# A nanobody against a MarR-type helix-turn-helix protein

The starting design is a nanobody that sits against a mostly helical surface of its target, a bacterial HTH MarR-type domain-containing protein.

Target sequence: MLHKTGTRALDDYEITTQQWAVLGALTRPAFAEGVAVGDLAAFLLVTRQNLAGVLQRLEAMDYVERTVDANDNRSRLIRLTPKGRSLWDANMRPVIADYYDAALAGFSTEDRIHMIHYLDKMLTNFKALDPEASARHEEEVRAAAPAPTPRVRRVPSPRR

Starting design: QVQLVESGGGLVQAGGSLRLSCAASGFTDSIRGMHWYRQAPGKEREWVAAISLGDGLTHYADSVKGRFTISRDNAKNTVYLQMNSLKPEDTAVYYCNVPEAPRLFKLSEYWGQGTQVTVSS

The predicted pose of the binder on its target:
Amino acid sequence: MLHKTGTRALDDYEITTQQWAVLGALTRPAFAEGVAVGDLAAFLLVTRQNLAGVLQRLEAMDYVERTVDANDNRSRLIRLTPKGRSLWDANMRPVIADYYDAALAGFSTEDRIHMIHYLDKMLTNFKALDPEASARHEEEVRAAAPAPTPRVRRVPSPRR
Amino acid sequence: QVQLVESGGGLVQAGGSLRLSCAASGFTDSIRGMHWYRQAPGKEREWVAAISLGDGLTHYADSVKGRFTISRDNAKNTVYLQMNSLKPEDTAVYYCNVPEAPRLFKLSEYWGQGTQVTVSS
């Protein structure tokens, strides 16, 4: 296919929710040197079969790569390629950030602190009810946020 | 009316240098990141480097690290690829690329027409 300057959307394609989640998960410092497929599946709360299909597509786009685990040559570790990391950092993460900034328009800093506090309370209750689902939810919040927000323990609850 | 225009290609001897430019115009939203790709005859297109226009963060393919430098100018929407210590293997058509995410979970890619770089031995 010949690519052209201008209004071309010939390479217009969707990055599925699952693909975004995988790319976002792989940007975390804990996964910087790679993560085993099984551990990534557990982290994302998906089956290995579902994850394998998503990874195959991301590999075909050269966004992720498999490397041999230095501690187990039968295992493969998954990590972002430099292309995948550059796409996330330059082109995807700012759109996610802008999306959530728009969703939080009209929220003061104090509003956002209280909201985090209330959600943290609810998340603690969910973890007590369903630890596996709570782990997935916690990671989705962290992957979507521009930066981790310190949790405030001493702030009085304002009226809502 | 979206345009990506590459320039600066040419013929150079091995060990030499070239500086490519990519100028972007006609985008309705701010461009967040710009990429360089290259395609040698008979090969698939290969990613080379990228720069975030917001914070200047750069990334490189292993094959060019230490030899190529991507940068932007203060006018914005223009990036450069400084290519030093060129090798015959760097011979390719170099393309400028802008991935644009018009909404969450969608990606569109715009491409320039390319500029030829030929490195003679």

Residues are numbered sequentially along each chain, not by an antibody scheme. All structures here are computer models, and every binding effect is predicted from them rather than measured.

The binder's CDR1, CDR2 and framework Trp47 follow the target's helical stretch from Pro82 to Asp98. CDR3 also reaches the target's N-terminal region, including Asp12, Tyr13 and Trp20. Each design is built on the best one so far, called the template, and all substitutions are in the binder.

## CDR1 and CDR3 around target Asn91, Tyr13 and Trp20

Design 1, the His35→Leu and Leu107→Tyr variant, is predicted to bind worse. In the template, His35 hydrogen-bonds to target Asn91, while Leu107 pairs its backbone with target Tyr13 and touches Ile15 and Leu87. Leucine cannot supply histidine's side-chain hydrogen bond, and tyrosine needs more room, but the variant has no reliable pose to show which matters.

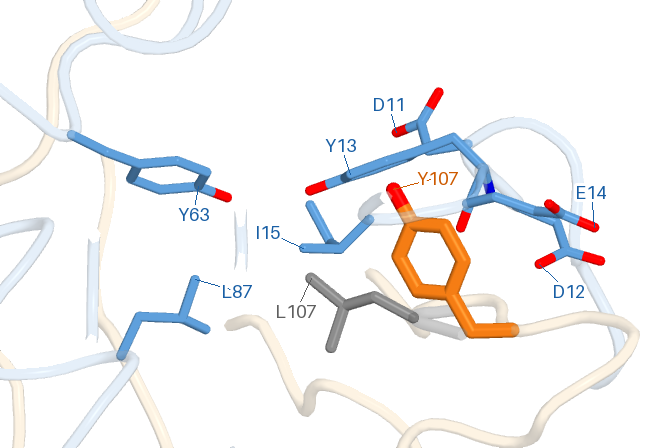
Leu107→Tyr overlaid on the template's pose near target Tyr13, Ile15 and Leu87, with the old side chain gray, the new one orange and target residues blue. Only one of the repeated predictions is pictured each time, with dashes for its possible hydrogen bonds; some don't hold up in repeat predictions, and the text doesn't count them.

For design 2, Arg32→Leu with Phe105→Leu, predicted binding goes down. Arg32 forms a salt bridge with target Asp98, and Phe105 rests on target Thr17 and Trp20. The variant cannot be placed with confidence, so the lost charge and lost ring are only plausible causes.

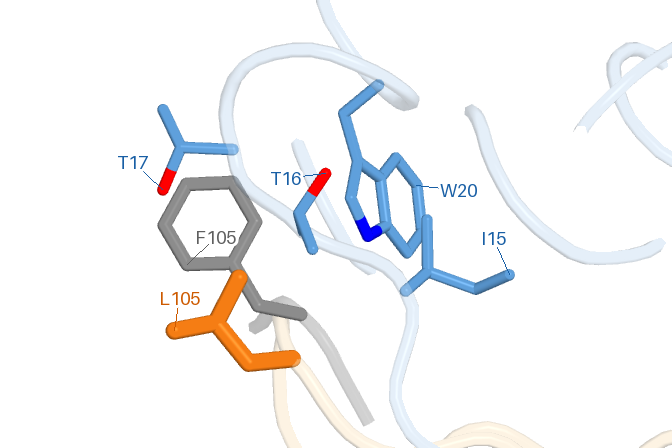
Phe105→Leu beside target Thr17 and Trp20.

Adding Pro99→Phe and Lys106→Arg in design 3 should make binding tighter. Phe99 gives up proline's backbone hydrogen bond to target Asn91, but still touches Asn91 and Leu87 and now reaches Tyr13. Arg106 keeps the salt bridge to target Asp12 and also lies against it. The binder shifts: its Asp55 pairs with target Arg93, while Leu104 leaves target Trp20 and Leu107 leaves target Leu87. Fuller packing may explain the gain, though neither substitution is isolated. This becomes the template.

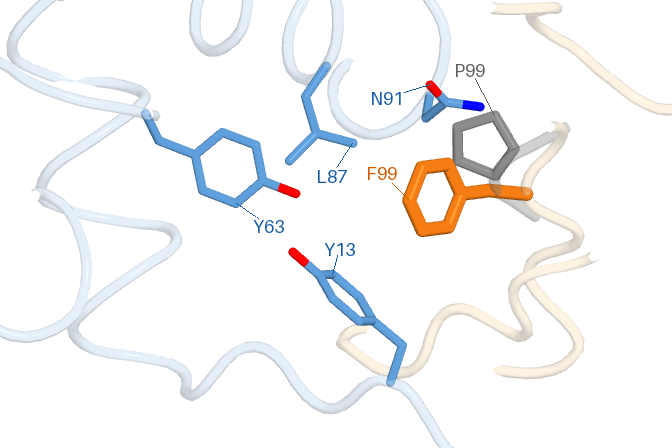
Pro99→Phe among target Tyr13, Leu87 and Asn91.

With Leu57→Arg and Leu107→Arg, design 4 has far lower predicted affinity than the template. Leu57 lies against target Asp89 and Leu107 against target Tyr13. Long, charged replacements may disturb this packing, but no dependable pose emerges to explain the loss.

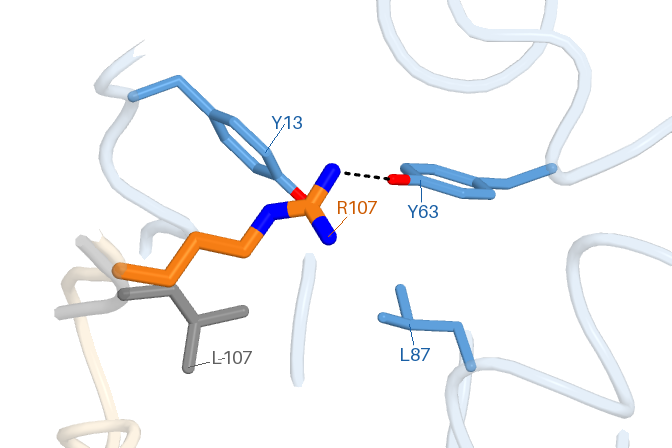
Leu107→Arg near target Tyr13, Tyr63 and Leu87.

Design 5 combines Phe105→Val and Arg106→Gln, and the prediction, in short, is worse binding. It removes the ring that meets target Trp20 and the charge that pairs with target Asp12. Either loss could matter, and the variant's placement is uncertain.

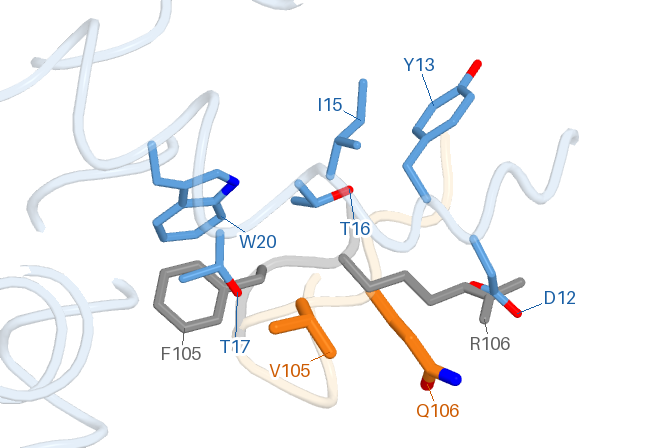
Phe105→Val and Arg106→Gln near target Asp12, Thr17 and Trp20.

## CDR1 beside target Asp98

Arg32→Tyr, design 6, probably improves binding, according to the model. Arginine touches target Pro94 and forms a salt bridge with Asp98. Tyrosine lies across Pro94, Val95 and Asp98, with a hydrogen bond to the last, and binder Gly33 gains a backbone hydrogen bond with target Ala90. A broad ring seems to suit this helix surface better than a flexible, charged chain. This becomes the template.

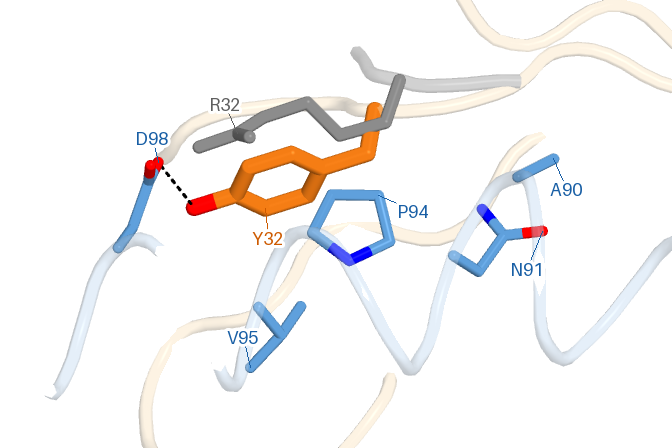
Arg32→Tyr against target Pro94, Val95 and Asp98.

## CDR3 and CDR2, from the target's loop to its helices

Design 7, the Pro102→Ile and Glu109→Gln variant, is predicted to bind about as well. Position 102 has no lasting contact either way, and position 109 only grazes the target around Ala9, Leu10 and Tyr13. Such peripheral positions probably contribute little, and the template stays.

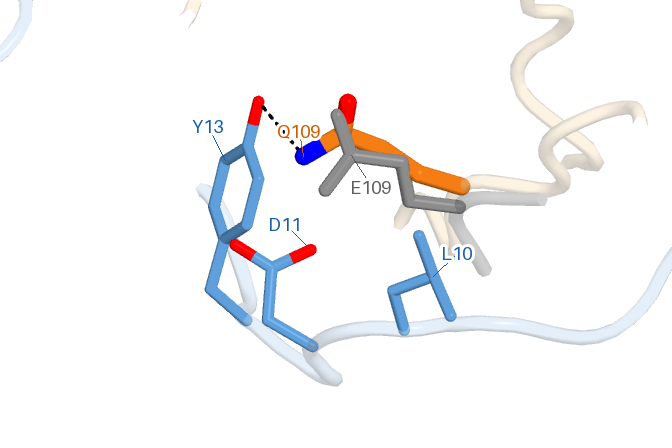
Glu109→Gln near target Leu10, Asp11 and Tyr13.

For design 8, Phe105→Ile with Leu107→Tyr, computed binding goes down. Both original residues touch target Trp20 in the current template, and neither replacement does. Ile105 merely brushes target Ile15, while Tyr107 moves to target Asn91 and Val95, losing the backbone bond to Tyr13. Binder Arg106 gains target Glu14, but Leu104 loses target Ile96. Uncovering Trp20 is a plausible cost.

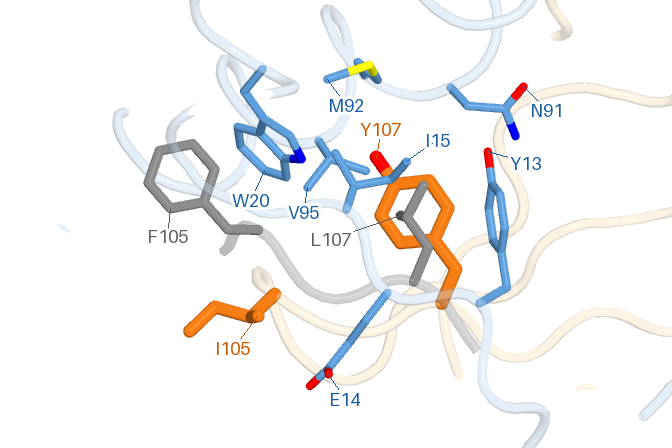
Leu107→Tyr and Phe105→Ile among target Ile15, Trp20, Asn91 and Val95.

Introducing Ile51→Leu and Phe99→Gly in design 9 should make binding far weaker. Ile51 hardly reaches target Ala90, whereas Phe99 sits among target Tyr13, Leu87 and Asn91. Glycine could leave a gap and loosen CDR3, but the paired change and the lack of a credible pose leave this an inference.

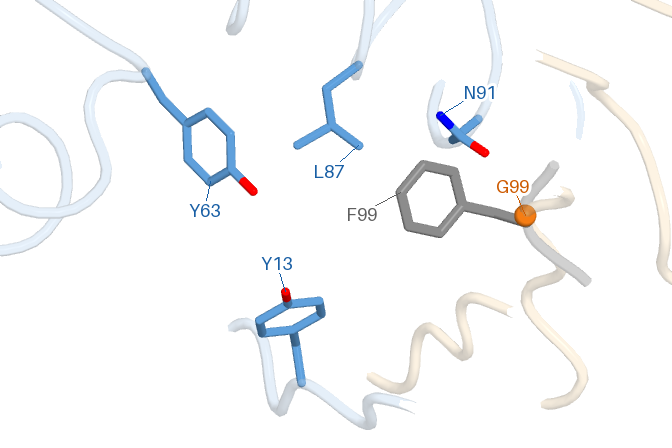
Phe99→Gly beside target Tyr13, Leu87 and Asn91.

Design 10 combines Ser30→Arg, Ser52→Val, Pro102→Ile and Glu109→Gln, and the expected result is better binding. Val52 keeps serine's contact with target Ala90 and adds Asp89, while Gln109 settles onto target Tyr13. Positions 30 and 102 make no stable contact. Binder Asp55 loses its salt bridge to target Arg93, and Leu107 leaves target Trp20. Since the substitutions at 102 and 109 are neutral together in design 7, the gain probably needs Arg30, Val52 or both. All four pass into the template.

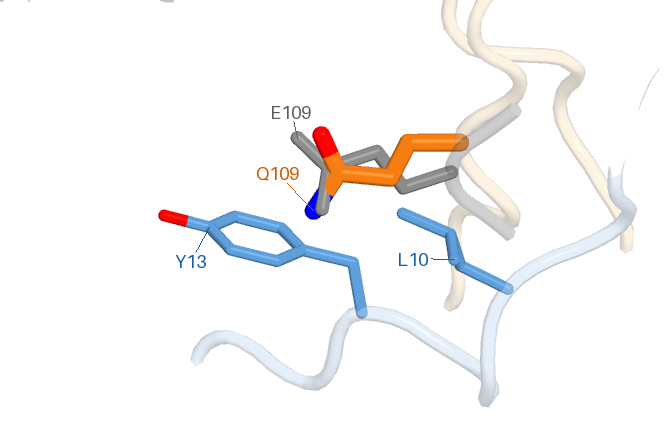
Glu109→Gln beside target Leu10 and Tyr13.

## CDR1 and CDR2 around target Ala90

Gly33→Arg, design 11, is predicted to impair binding severely. Glycine's backbone hydrogen-bonds to that of target Ala90, a close approach that probably leaves no room for a long side chain. The variant finds no convincing pose.

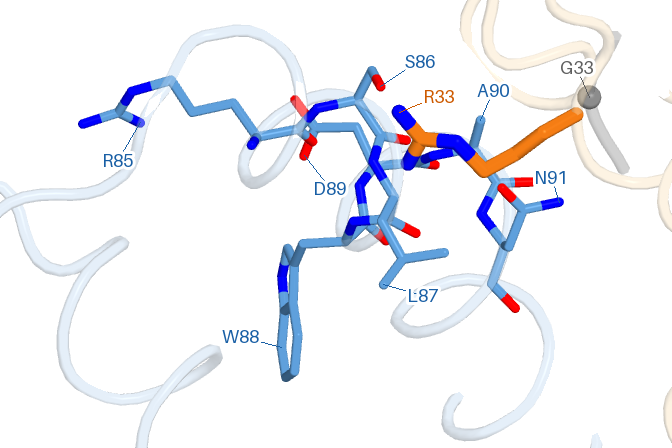
Gly33→Arg overlaid on the template's pose near target Ser86, Ala90 and Asn91.

Design 12, carrying Gly33→Ala, Asp55→Glu, Leu57→Trp and Ala101→Arg, is predicted to bind far worse. Glu55 forms a salt bridge with target Arg93, Trp57 extends from target Asp89 to Arg93, and Arg101 still touches target Val95. However, Ala33 meets target Ala90 without glycine's backbone bond, and binder His35 and Leu104 lose target Ser86 and Ile96, respectively. Even a methyl group at 33 may hold the binder off the helix, although the other substitutions could share the blame.

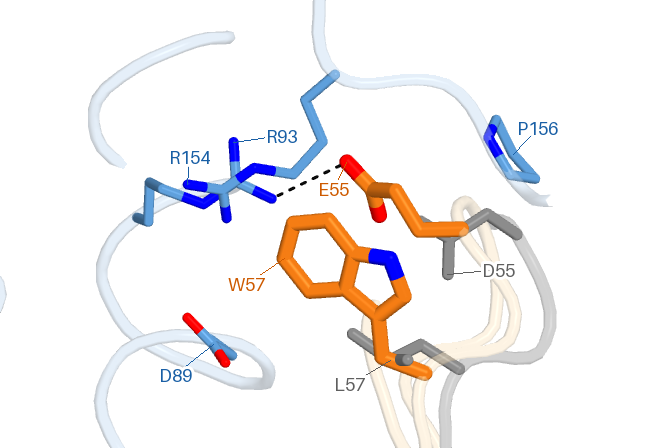
Leu57→Trp and Asp55→Glu near target Asp89 and Arg93.

## The surface around target Trp20 and Val95

For design 13, Phe99→Leu with Leu107→Arg, predicted binding goes up. Leu99 keeps target Asn91 but releases Tyr13 and Leu87. Position 107 also leaves Tyr13, and its arginine lies along target Trp20 and Val95, hydrogen-bonding to the backbone of Asn91. Binder Phe105 gains a contact with target Met92 and a backbone hydrogen bond to Trp20, and binder Asp55 again pairs with target Arg93.

Leu107→Arg also appears in design 4, so context evidently matters. The smaller Leu99 may make room for arginine, though the designs differ elsewhere too. Design 13 becomes the template.

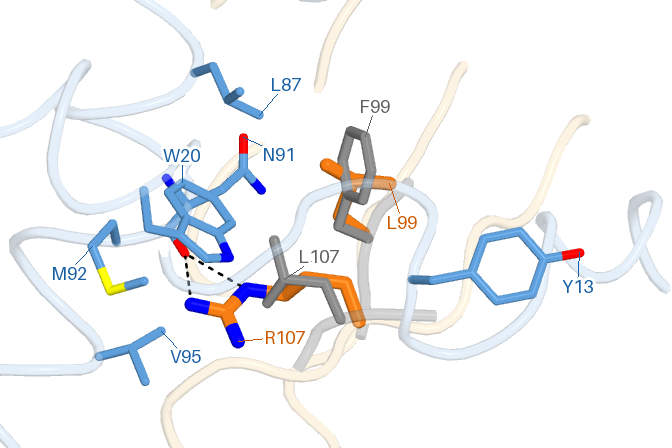
Leu107→Arg and Phe99→Leu among target Tyr13, Trp20, Asn91 and Val95.

Introducing Tyr32→Phe in design 14 should leave binding about the same. Phenylalanine still covers target Pro94, Val95 and Asp98 but cannot hydrogen-bond to Asp98. This suggests that the ring matters more than the hydroxyl. The template keeps Tyr32.

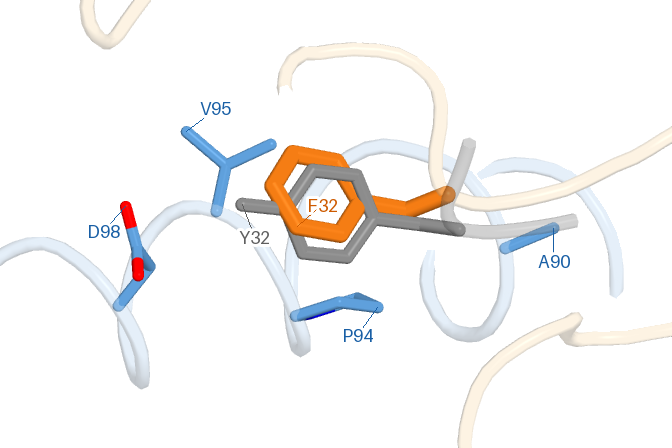
Tyr32→Phe against target Pro94, Val95 and Asp98.

With Phe105→Arg and Gln109→Leu, design 15 has lower computed affinity than the template. Phe105 touches target Thr17, Trp20 and Met92, whereas arginine finds no steady partner. Binder Leu104 loses target Val95 and Ile96, and Arg107 loses its bond to target Asn91. Position 109 goes from grazing target Arg8 and Ala9 to resting on Tyr13, apparently too little to compensate.

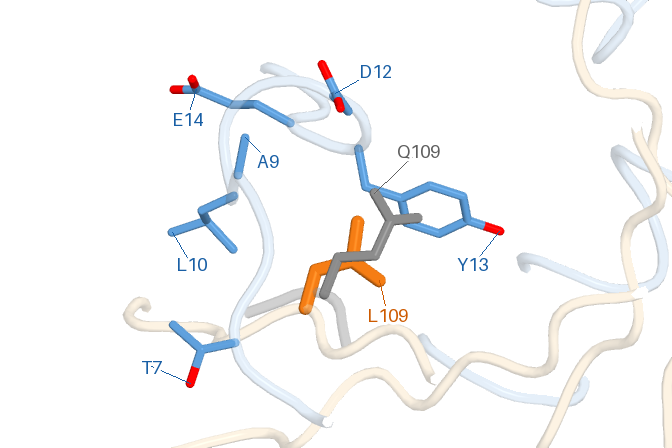
Gln109→Leu near target Ala9, Leu10 and Tyr13.

Design 16 pairs Ala101→Leu with Arg106→Ile, and the prediction is much worse binding. Leu101 adds target Asn91 to alanine's contact with Val95. Ile106 meets target Tyr13 and Ile15, whereas Arg106 by now has no stable partner, and binder Gly33 regains its backbone bond with target Ala90. Yet Phe105 loses its hold on target Trp20 and Met92, so the new contacts may draw CDR3 away from more valuable ones.

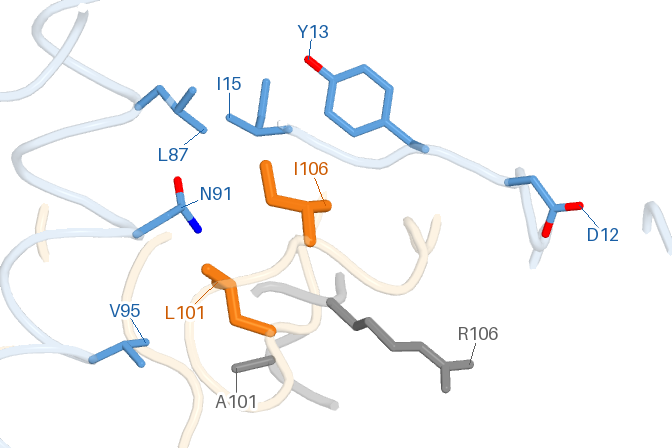
Ala101→Leu and Arg106→Ile near target Tyr13, Ile15, Asn91 and Val95.

## The whole interface

Design 13 is the best overall, with a confidently modelled interface and far better predicted binding than the start. It carries Ser30→Arg, Arg32→Tyr, Ser52→Val, Pro99→Leu, Pro102→Ile, Lys106→Arg, Leu107→Arg and Glu109→Gln.

Final design: QVQLVESGGGLVQAGGSLRLSCAASGFTDRIYGMHWYRQAPGKEREWVAAIVLGDGLTHYADSVKGRFTISRDNAKNTVYLQMNSLKPEDTAVYYCNVLEAIRLFRRSQYWGQGTQVTVSS

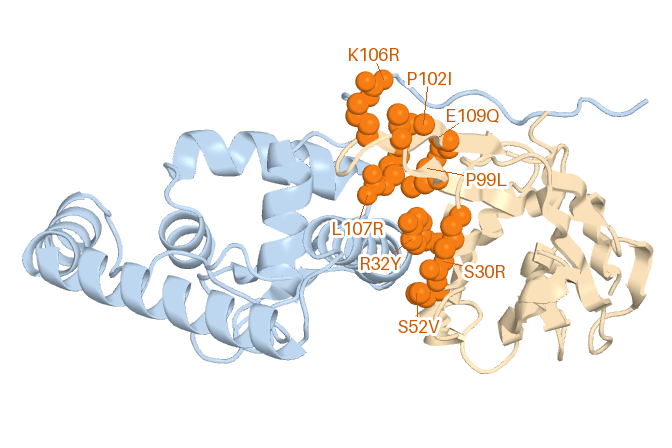
The whole final complex, with the target pale blue, the binder pale orange and side chains that differ from the start as orange spheres.

Along the target's helical stretch, the predictions favor an aromatic ring at binder position 32, over target Pro94 and Val95, and glycine at 33. The best design supports these with hydrophobic packing from Trp47, Val52 and Leu57. Its His35 and His59 hydrogen-bond to target Asn91 and Asp89, and its Arg30 and Asp55 form salt bridges with target Asp98 and Arg93, though none of these supporting residues is tested alone.

In CDR3, the predictions favor Phe105 against target Trp20 and the pairing of Leu99 with Arg107, with small Ala101 and hydrophobic Leu104 beside target Val95. They disfavor the designs that add a side chain at 33, remove the one at 99 or replace Phe105. New contacts elsewhere appear to be a poor trade when they pull CDR3 off Trp20.